# Mutations at the interface of a nanobody and a YcfA-like protein

The target was a bacterial YcfA-like protein.

Target sequence: MPSVKKILEKIERNPKNVKFHELAKVCEHYFGLPRQRGSHLIYQTPWPGDPRVNIQNKNGMAKPYQVRKALEAIKKKEEMDDDRP

Starting nanobody, numbered sequentially along the chain: EVQLVESGGGLVKPGGSLRLSCAASGFIFSDADLFWFRQAPGKEREFVSAIYGRRLREYADSVKGRFTISRDNAKNSLYLQMNSLRAEDTAVYYCVTVLLVRGRYQEYWGQGTLVTVSS

Structure prediction before any mutation:
């Protein structure tokens, strides 16, 4: 299995062509277990309110705007983690 | 049980200063990220400031340069120093943390402390 970092790099290079399961794997690594609502997975974040991460399975693919939102949240999480002792 | 108890709110004239405190218990305070939010009458809750770990601090644009967030891990306390207060700073101020509980992030909010900025 490719590492989460390699999957993330792949997603960053082509955010319009992302498999749902790849995005879900990355989101779970950064934000923990999701709550499922129908075809949506909803990940809470270590900050209140936005950005939160909501991804939807559309025929095995992630929606591009949700990929972009997830990437924004991941960047914030990495920034927070880099500043910890 | 997680508890967050705010204090230090009150009535203050524009241009004045106020220091809010939040006493925390029921979790490992030194590991936690901590937040101040506020809610003005008839408005949605809005972000004021955050302290992430030891050194990363974030401020809403409307308070930057006037408000300072700090923490004292020995006292399990979070602070907000508010200077140059304006009428638009009038709100209930909330202490907030987000903890990882059984693999999911959970928000915890205090009851709030009222700050009124008026002539």
């Amino acid at each position: 299995m490719p590492s989460v970092k390699k999957i993330l790099e792949k997603i960053e290079r082509n955010p319009k062509n992302v498999k749902f399961h790849e995005l879900a794997k990355v989101c779970e690594h950064y934000f923990g277990l999701p709550r499922q609502r129908g075809s949506h997975l909803i990940y809470q974040t270590p900050w209140p309110g936005d950005p939160r991460v909501n991804i939807q399975n559309k025929n095995g693919m992630a929606k591009p705007y949700q990929v972009r939102k997830a990437l924004e949240a991941i960047k914030k999480k990495e920034e927070m983690d880099d500043d910890r002792p | 049980e997680v508890q967050l108890v705010e204090s230090g709110g009150g009535l203050v004239k524009p241009g004045g200063s106020l220091r809010l405190s939040c006493a925390a218990s029921g979790f490992i305070f030194s590991d936690a990220d901590l937040f101040w939010f506020r809610q003005a009458p008839g408005k949605e809750r809005e972000f004021v400031s955050a302290i992430y770990g030891r050194r990363l601090r974030e401020y809403a644009d409307s308070v930057k340069g006037r408000f300072t967030i700090s923490r004292d891990n020995a006292k399990n306390s979070l602070y907000l120093q508010m200077n140059s207060l304006r009428a638009e700073d009038t709100a209930v101020y909330y202490c907030v943390t987000v903890l990882l509980v059984r693999g999911r992030y959970q928000e915890y909010w205090g009851q709030g402390t009222l700050v009124t900025v008026s002539s």

All structures and outcomes described here were computed, and none was tested by experiment.

## 1. R55G

The CDR2 mutation R55G scored about level with the starting design, which remained the baseline. The arginine had only grazed target D83, and the glycine made no lasting contact, although binder R54 now rested against target R84. The long, charged side chain at position 55 appeared to contribute little.

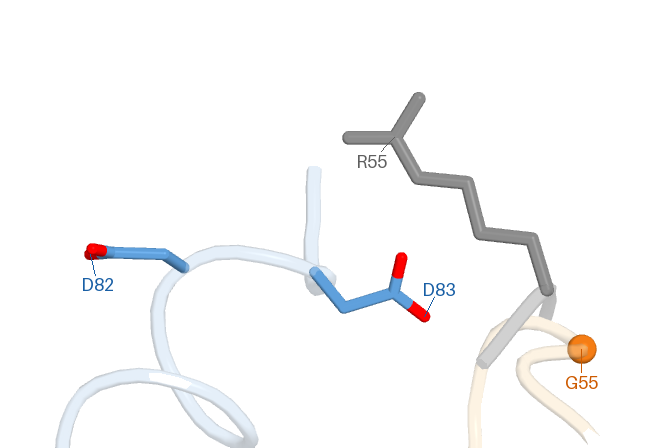
R55G near target D82 and D83, with the old side chain in gray, the new residue in orange and target residues in blue. These views use one predicted model apiece and draw its polar contacts as dashes; some don't hold up in repeat predictions, and the text doesn't count them.

## 2. L56V/R102L/Y105I

L56V/R102L/Y105I was predicted to bind far worse than the baseline. Before the change, binder L56 lay against target D83, binder R102 brushed target L33, and binder Y105, in CDR3, nestled among target F31, Q44, T45 and P46. The variant could not be placed reliably. Loss of the tyrosine ring was a plausible cause, but the three mutations were not separated.

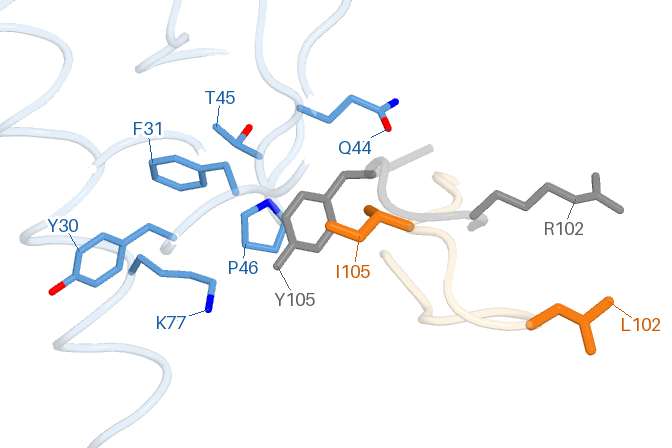
Y105I and R102L, shown with target F31, Q44, T45 and P46.

## 3. E58W/Y105I/E107W

E58W/Y105I/E107W came out far behind in the prediction. Besides replacing the Y105 ring, it removed the binder's salt bridges from E58 to target K76 and from E107 to target R52. E107 had also touched target P48 and hydrogen-bonded to the backbone of target G49. Tryptophan offers bulk without charge, but with no dependable model of the complex, each mutation's share remained unknown.

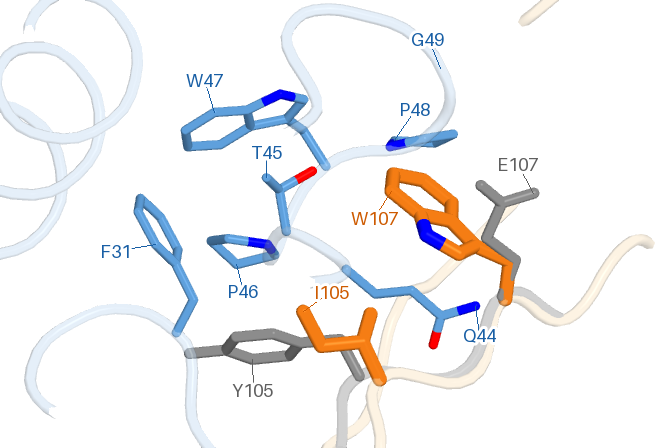
Y105I and E107W, overlaid on the baseline pose beside target F31 and Q44 to G49.

## 4. F35L/Y52D/R55G

F35L/Y52D/R55G scored far below the baseline. Binder F35, in CDR1, had pressed against target W47 and P48, while binder Y52, in CDR2, covered M80 on a target helix. No convincing bound arrangement emerged for the variant. Since R55G alone had been neutral, the likelier cause was the removal of one or both aromatic rings from these nonpolar partners.

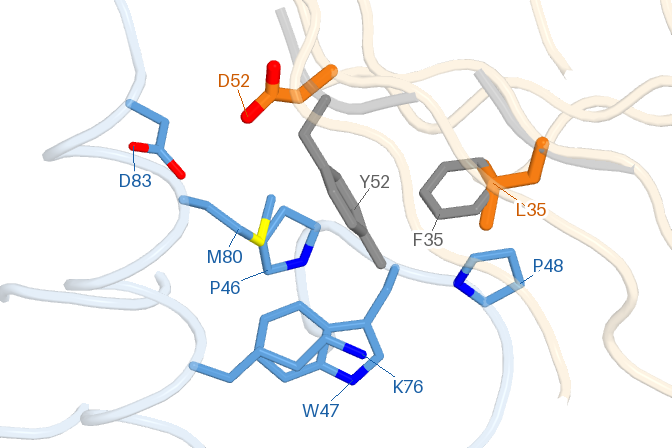
F35L and Y52D, superimposed on the baseline pose with target W47, P48 and M80.

## 5. Y105G

Y105G was expected to hurt binding severely. Glycine left no side chain to fill the space between target F31, Q44, T45 and P46, and the nanobody's position became uncertain. Because this mutation stood alone, it showed how heavily the modelled interface depended on Y105, probably through packing, although glycine may also have loosened CDR3.

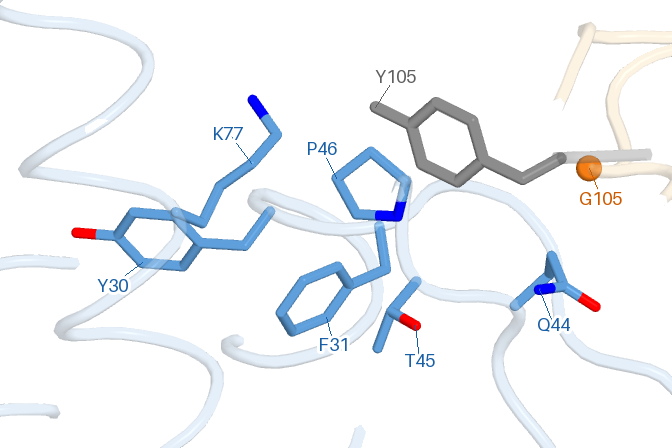
Y105G beside target Y30, F31, Q44, T45, P46 and K77.

## 6. L56K/R104V/Y105E

The prediction put L56K/R104V/Y105E far behind the baseline. Binder R104 had leaned on target L33 and hydrogen-bonded to the backbone of target P34, while binder L56 touched target D83. The variant gave no trustworthy contacts to compare with these. Putting a carboxylate into the largely nonpolar site of Y105 was probably costly, though the other mutations may have contributed.

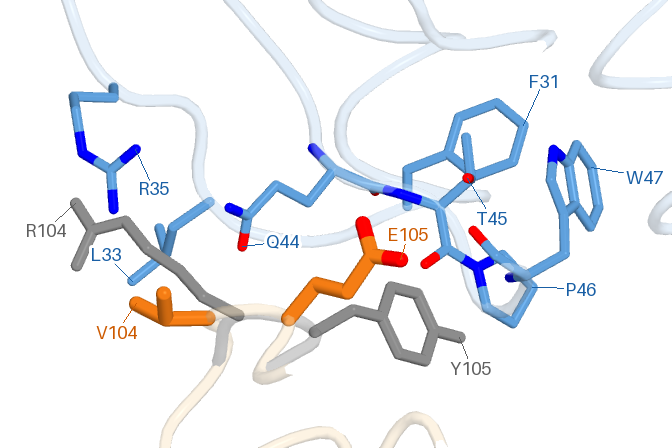
Y105E and R104V, overlaid on the baseline pose near target F31, L33, R35 and P46.

## 7. L100F

L100F was predicted to bind far better and became the new baseline. The CDR3 leucine had made no consistent contact, whereas the phenylalanine settled onto G32 in a target loop. Binder R104 also gained a hydrogen bond to the backbone of target L33. Glycine leaves its backbone accessible to a flat ring, so the phenylalanine may have both covered that surface and steadied the neighbouring stretch of CDR3.

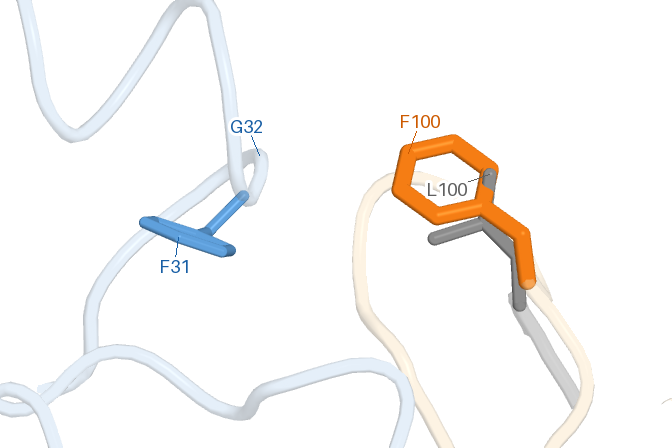
L100F next to target F31 and G32.

## 8. G103H

G103H scored below the baseline, which now carried L100F. This CDR3 position kept its backbone-to-backbone hydrogen bond with target L33, and the histidine added packing against the same residue. Binder R55 also gained a backbone hydrogen bond to target D83. These contacts did not explain the decline; possibly the loop favored a conformation that glycine adopts more easily.

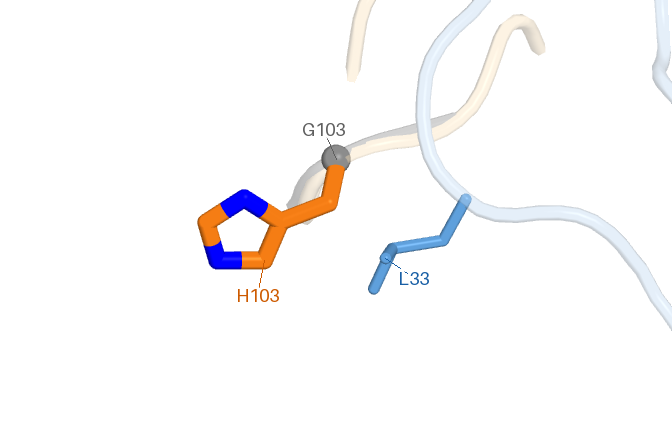
G103H alongside target L33.

## 9. L56R

L56R came out ahead in the prediction and was carried forward with L100F. The CDR2 leucine had simply lain against target D83. Arginine preserved that contact and added a salt bridge to E79 on the target helix. A long, positively charged side chain plausibly suited this acidic stretch better than a hydrocarbon did.

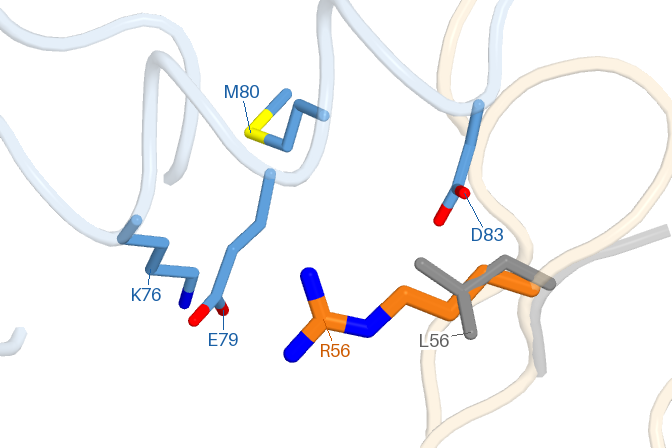
L56R with target K76, E79, M80 and D83.

## 10. R104Y

R104Y was expected to hurt binding relative to the L56R/L100F baseline. Like the arginine, the tyrosine lay against target L33 and R35, but the hydrogen bonds to the backbone of target L33 and P34 disappeared. Binder V96 also lost contact with target P48. Packing alone seemed insufficient here, where arginine could donate hydrogen bonds to exposed backbone carbonyls.

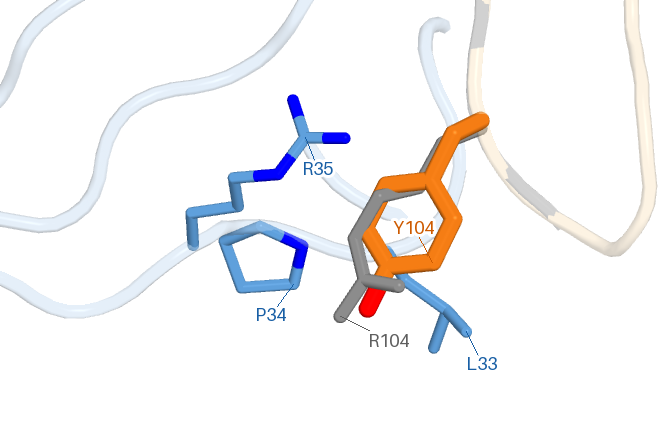
R104Y beside target L33, P34 and R35.

## 11. Y105L

Y105L scored far below the baseline. Leucine still reached target Q44, T45 and P46, but it no longer met target F31, and binder R104 stopped packing against target L33. Hydrophobicity was apparently not enough at position 105: the site seemed to call for a ring broad enough to span from target P46 to F31.

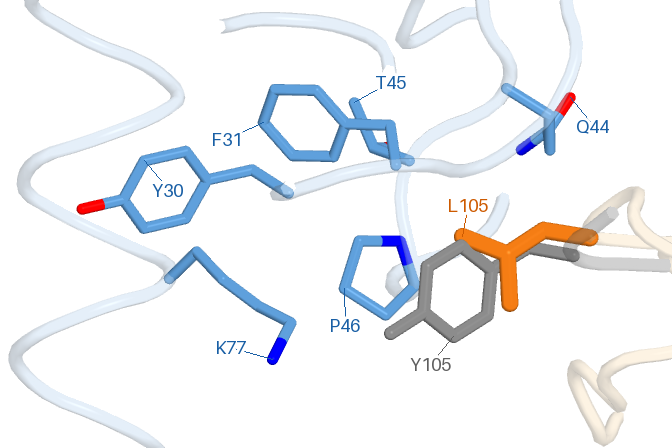
Y105L among target F31, Q44, T45 and P46.

## 12. E58Y/R104E/Y105N

E58Y/R104E/Y105N was predicted to bind much worse. In this baseline, binder E58 made only glancing contact with target K76. The other mutations reversed the charge of the arginine bonded to the backbone of target L33 and P34, and replaced the ring beside target F31 with a small amide. No reliable complex was obtained. Earlier single mutations pointed to positions 104 and 105, without excluding a role for E58Y.

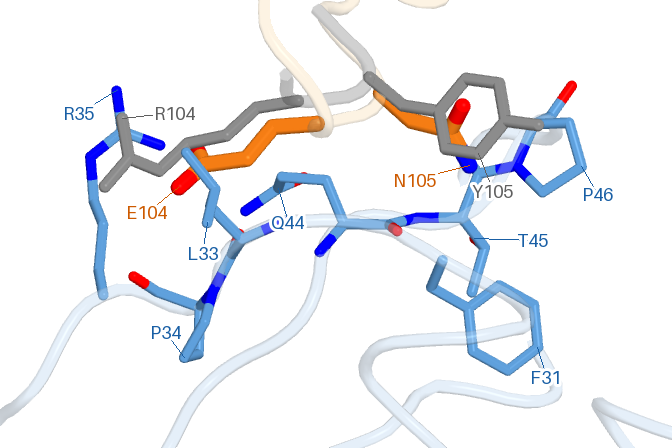
Y105N and R104E, superimposed on the baseline pose with target F31, L33, P34 and P46.

## 13. R56K/V98I/E107D

R56K/V98I/E107D came out behind in the prediction. Lysine lost the arginine's contacts with target E79 and D83, and the shorter aspartate no longer reached target P48. Isoleucine kept the valine's CDR3 packing against target P46, W47 and P48.

Elsewhere, binder F47 met target P48 and binder Q106 hydrogen-bonded to target R35, while binder F35 and V96 parted from target W47 and P48, respectively. Three conservative mutations thus rearranged the interface, and none could be blamed individually.

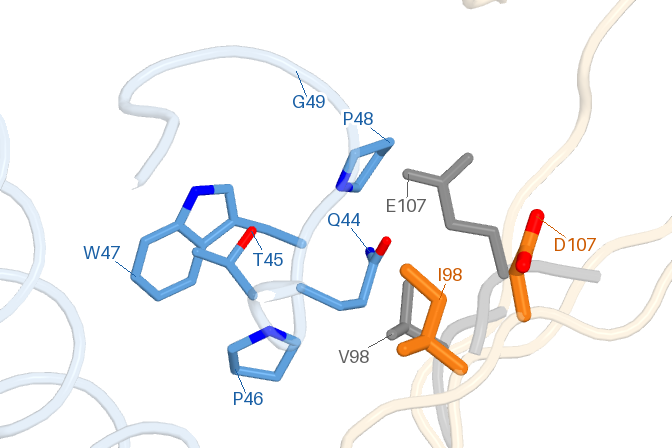
V98I and E107D along target Q44 to G49.

## 14. R56W

R56W scored below the baseline. Tryptophan gave up the salt bridge with target E79 and merely skimmed target D83. Together with the earlier comparison against leucine, this suggested that arginine's advantage came from its charge and flexible reach, which a large, rigid side chain could not supply.

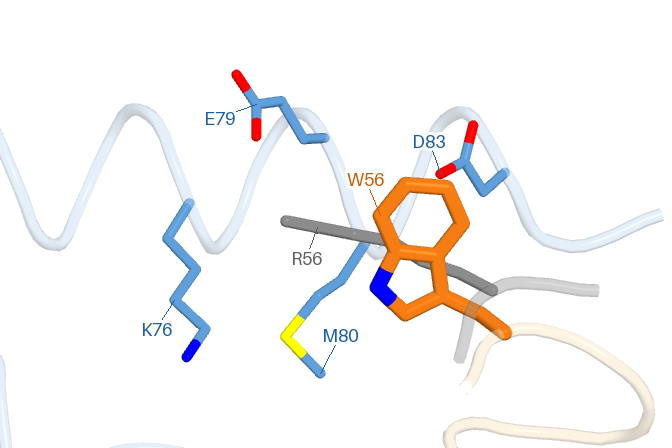
R56W near target K76, E79, M80 and D83.

## 15. R55H/G103L/R104K

R55H/G103L/R104K was expected to hurt binding greatly. Binder position 55 had no stable partner before or after. Leucine at 103 retained the backbone hydrogen bond with target L33 and added side-chain contact there. Lysine at 104 still touched target L33 but lost contact with target R35 and the hydrogen bonds to the target backbone. Positive charge alone may not have replaced arginine's guanidinium group, although losing the glycine could also have mattered.

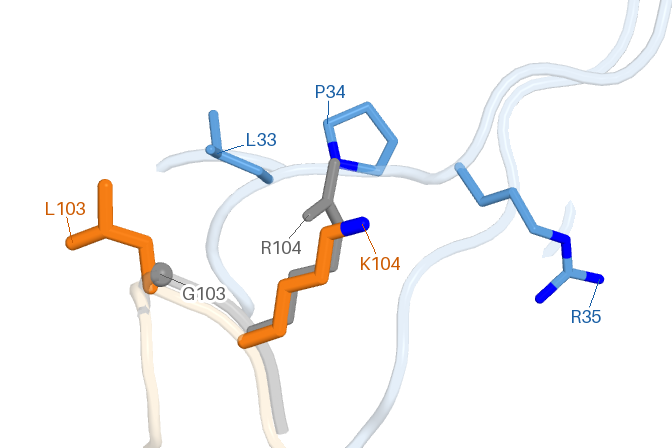
R104K and G103L with target L33, P34 and R35.

## 16. F35L/V98L/Y105F

F35L/V98L/Y105F fell far behind the baseline in the prediction. Binder F35 and V98 had both fitted against target W47 and P48, and V98 shared target P46 with binder Y105. The variant had no well-defined position on the target. All three replacements were hydrophobic, which suggested a problem of shape, though this step could not separate that from the loss of the tyrosine hydroxyl.

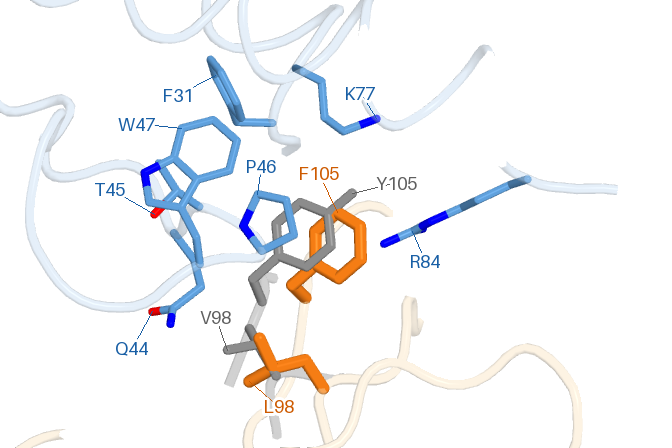
Y105F and V98L, shown with target F31, Q44, T45, P46 and W47.

## 17. D31S/D33N/R55G

D31S/D33N/R55G scored above the baseline, and all three mutations were kept. In CDR1, D31 had made a backbone hydrogen bond to target R84, and D33 a salt bridge to the same residue. Afterwards, binder N33 lay against target M80, while S31 and G55 had no persistent partners. Binder R54 gained a hydrogen bond to the backbone of target D81, but binder R56 lost its salt bridge to target E79, and binder V96 its contact with target P48.

The gain may have reflected a better fit around the end of the target helix that outweighed the lost salt bridges. R55G had been neutral in the starting design, but no single mutation could be credited here.

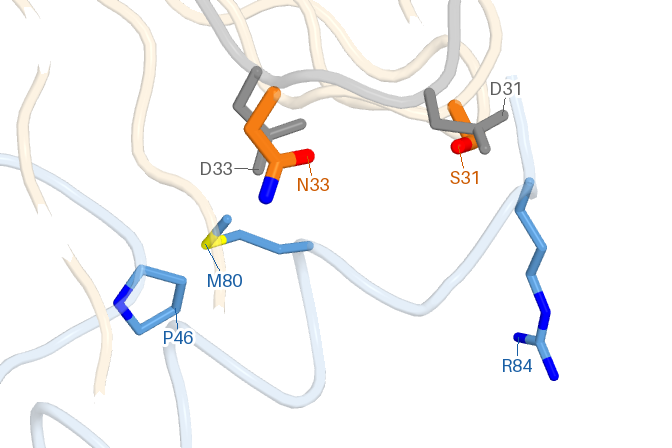
D33N and D31S near target P46, M80 and R84.

## 18. Y105R

Y105R was predicted to bind far worse than the updated baseline. Arginine touched target Q44 and hydrogen-bonded to the backbone of target T45 and W47, but gave up the packing against target F31 and P46. Nearby, binder F100 left target G32, and binder G103 and R104 lost their hydrogen bonds to target L33.

New polar contacts from binder Y52 and E58 to target K76 did not compensate, nor did the return of binder V96 to target P48. The ring at 105 therefore seemed to help hold the adjoining CDR3 residues in place.

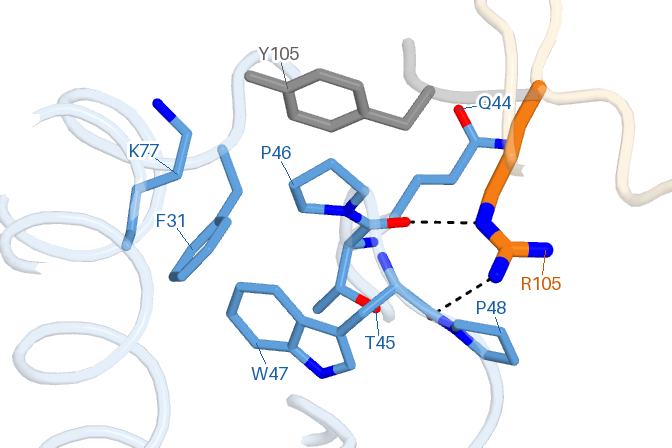
Y105R beside target F31, Q44, T45, P46 and W47.

## 19. Y105F

Y105F scored about the same as the baseline, so tyrosine was retained. Phenylalanine preserved the contacts with target F31, Q44, T45 and P46 and added one with target K77. The ring thus appeared to matter and the hydroxyl to be dispensable. This also made F35L, V98L or both the likelier source of the decline in step 16, although the baselines differed.

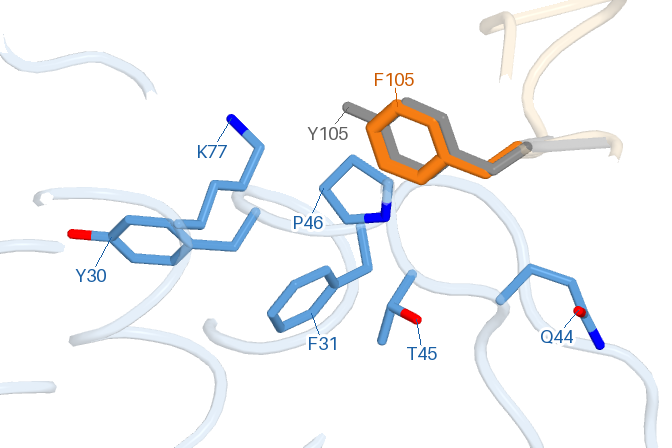
Y105F among target F31, Q44, T45, P46 and K77.

## The best design and what the predictions favored

The best design came from step 17 and carried D31S/D33N/R55G/L56R/L100F. It was predicted to bind far better than the starting nanobody, with a confidently modelled interface.

Final sequence: EVQLVESGGGLVKPGGSLRLSCAASGFIFSSANLFWFRQAPGKEREFVSAIYGRGRREYADSVKGRFTISRDNAKNSLYLQMNSLRAEDTAVYYCVTVLFVRGRYQEYWGQGTLVTVSS

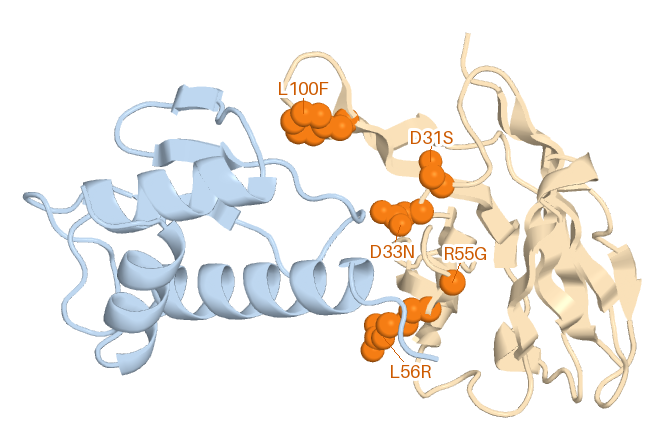
The whole final complex, with the target in pale blue, the binder in pale orange and side chains that differ from the start as orange spheres.

Above all, the predictions favored a CDR3 fitted closely to target F31 through R35. Binder position 105 needed an aromatic ring, tyrosine or phenylalanine, spanning target F31 and Q44 to P46. Around it, the binder did best with phenylalanine at 100 over target G32, glycine at 103, and arginine at 104 donating hydrogen bonds to the target backbone, despite the nearby positive charge of target R35.

The target loop from P46 to P48 was covered by binder F35, V98, E107 and the framework residue F37, while binder Y52 and N33 met target M80. Keeping these side chains was the safer reading, although F37 was never mutated and the others changed only in combination. Arginine was preferred at binder position 56, facing the target's acidic stretch, even though its salt bridge did not persist in the final model.

The mutations to avoid were non-aromatic replacements at 105, added bulk at 103, loss of arginine at 104 or 56, and combinations that reshaped the packing on target W47 and P48. Neither a chemically similar replacement nor an extra contact guaranteed better predicted binding.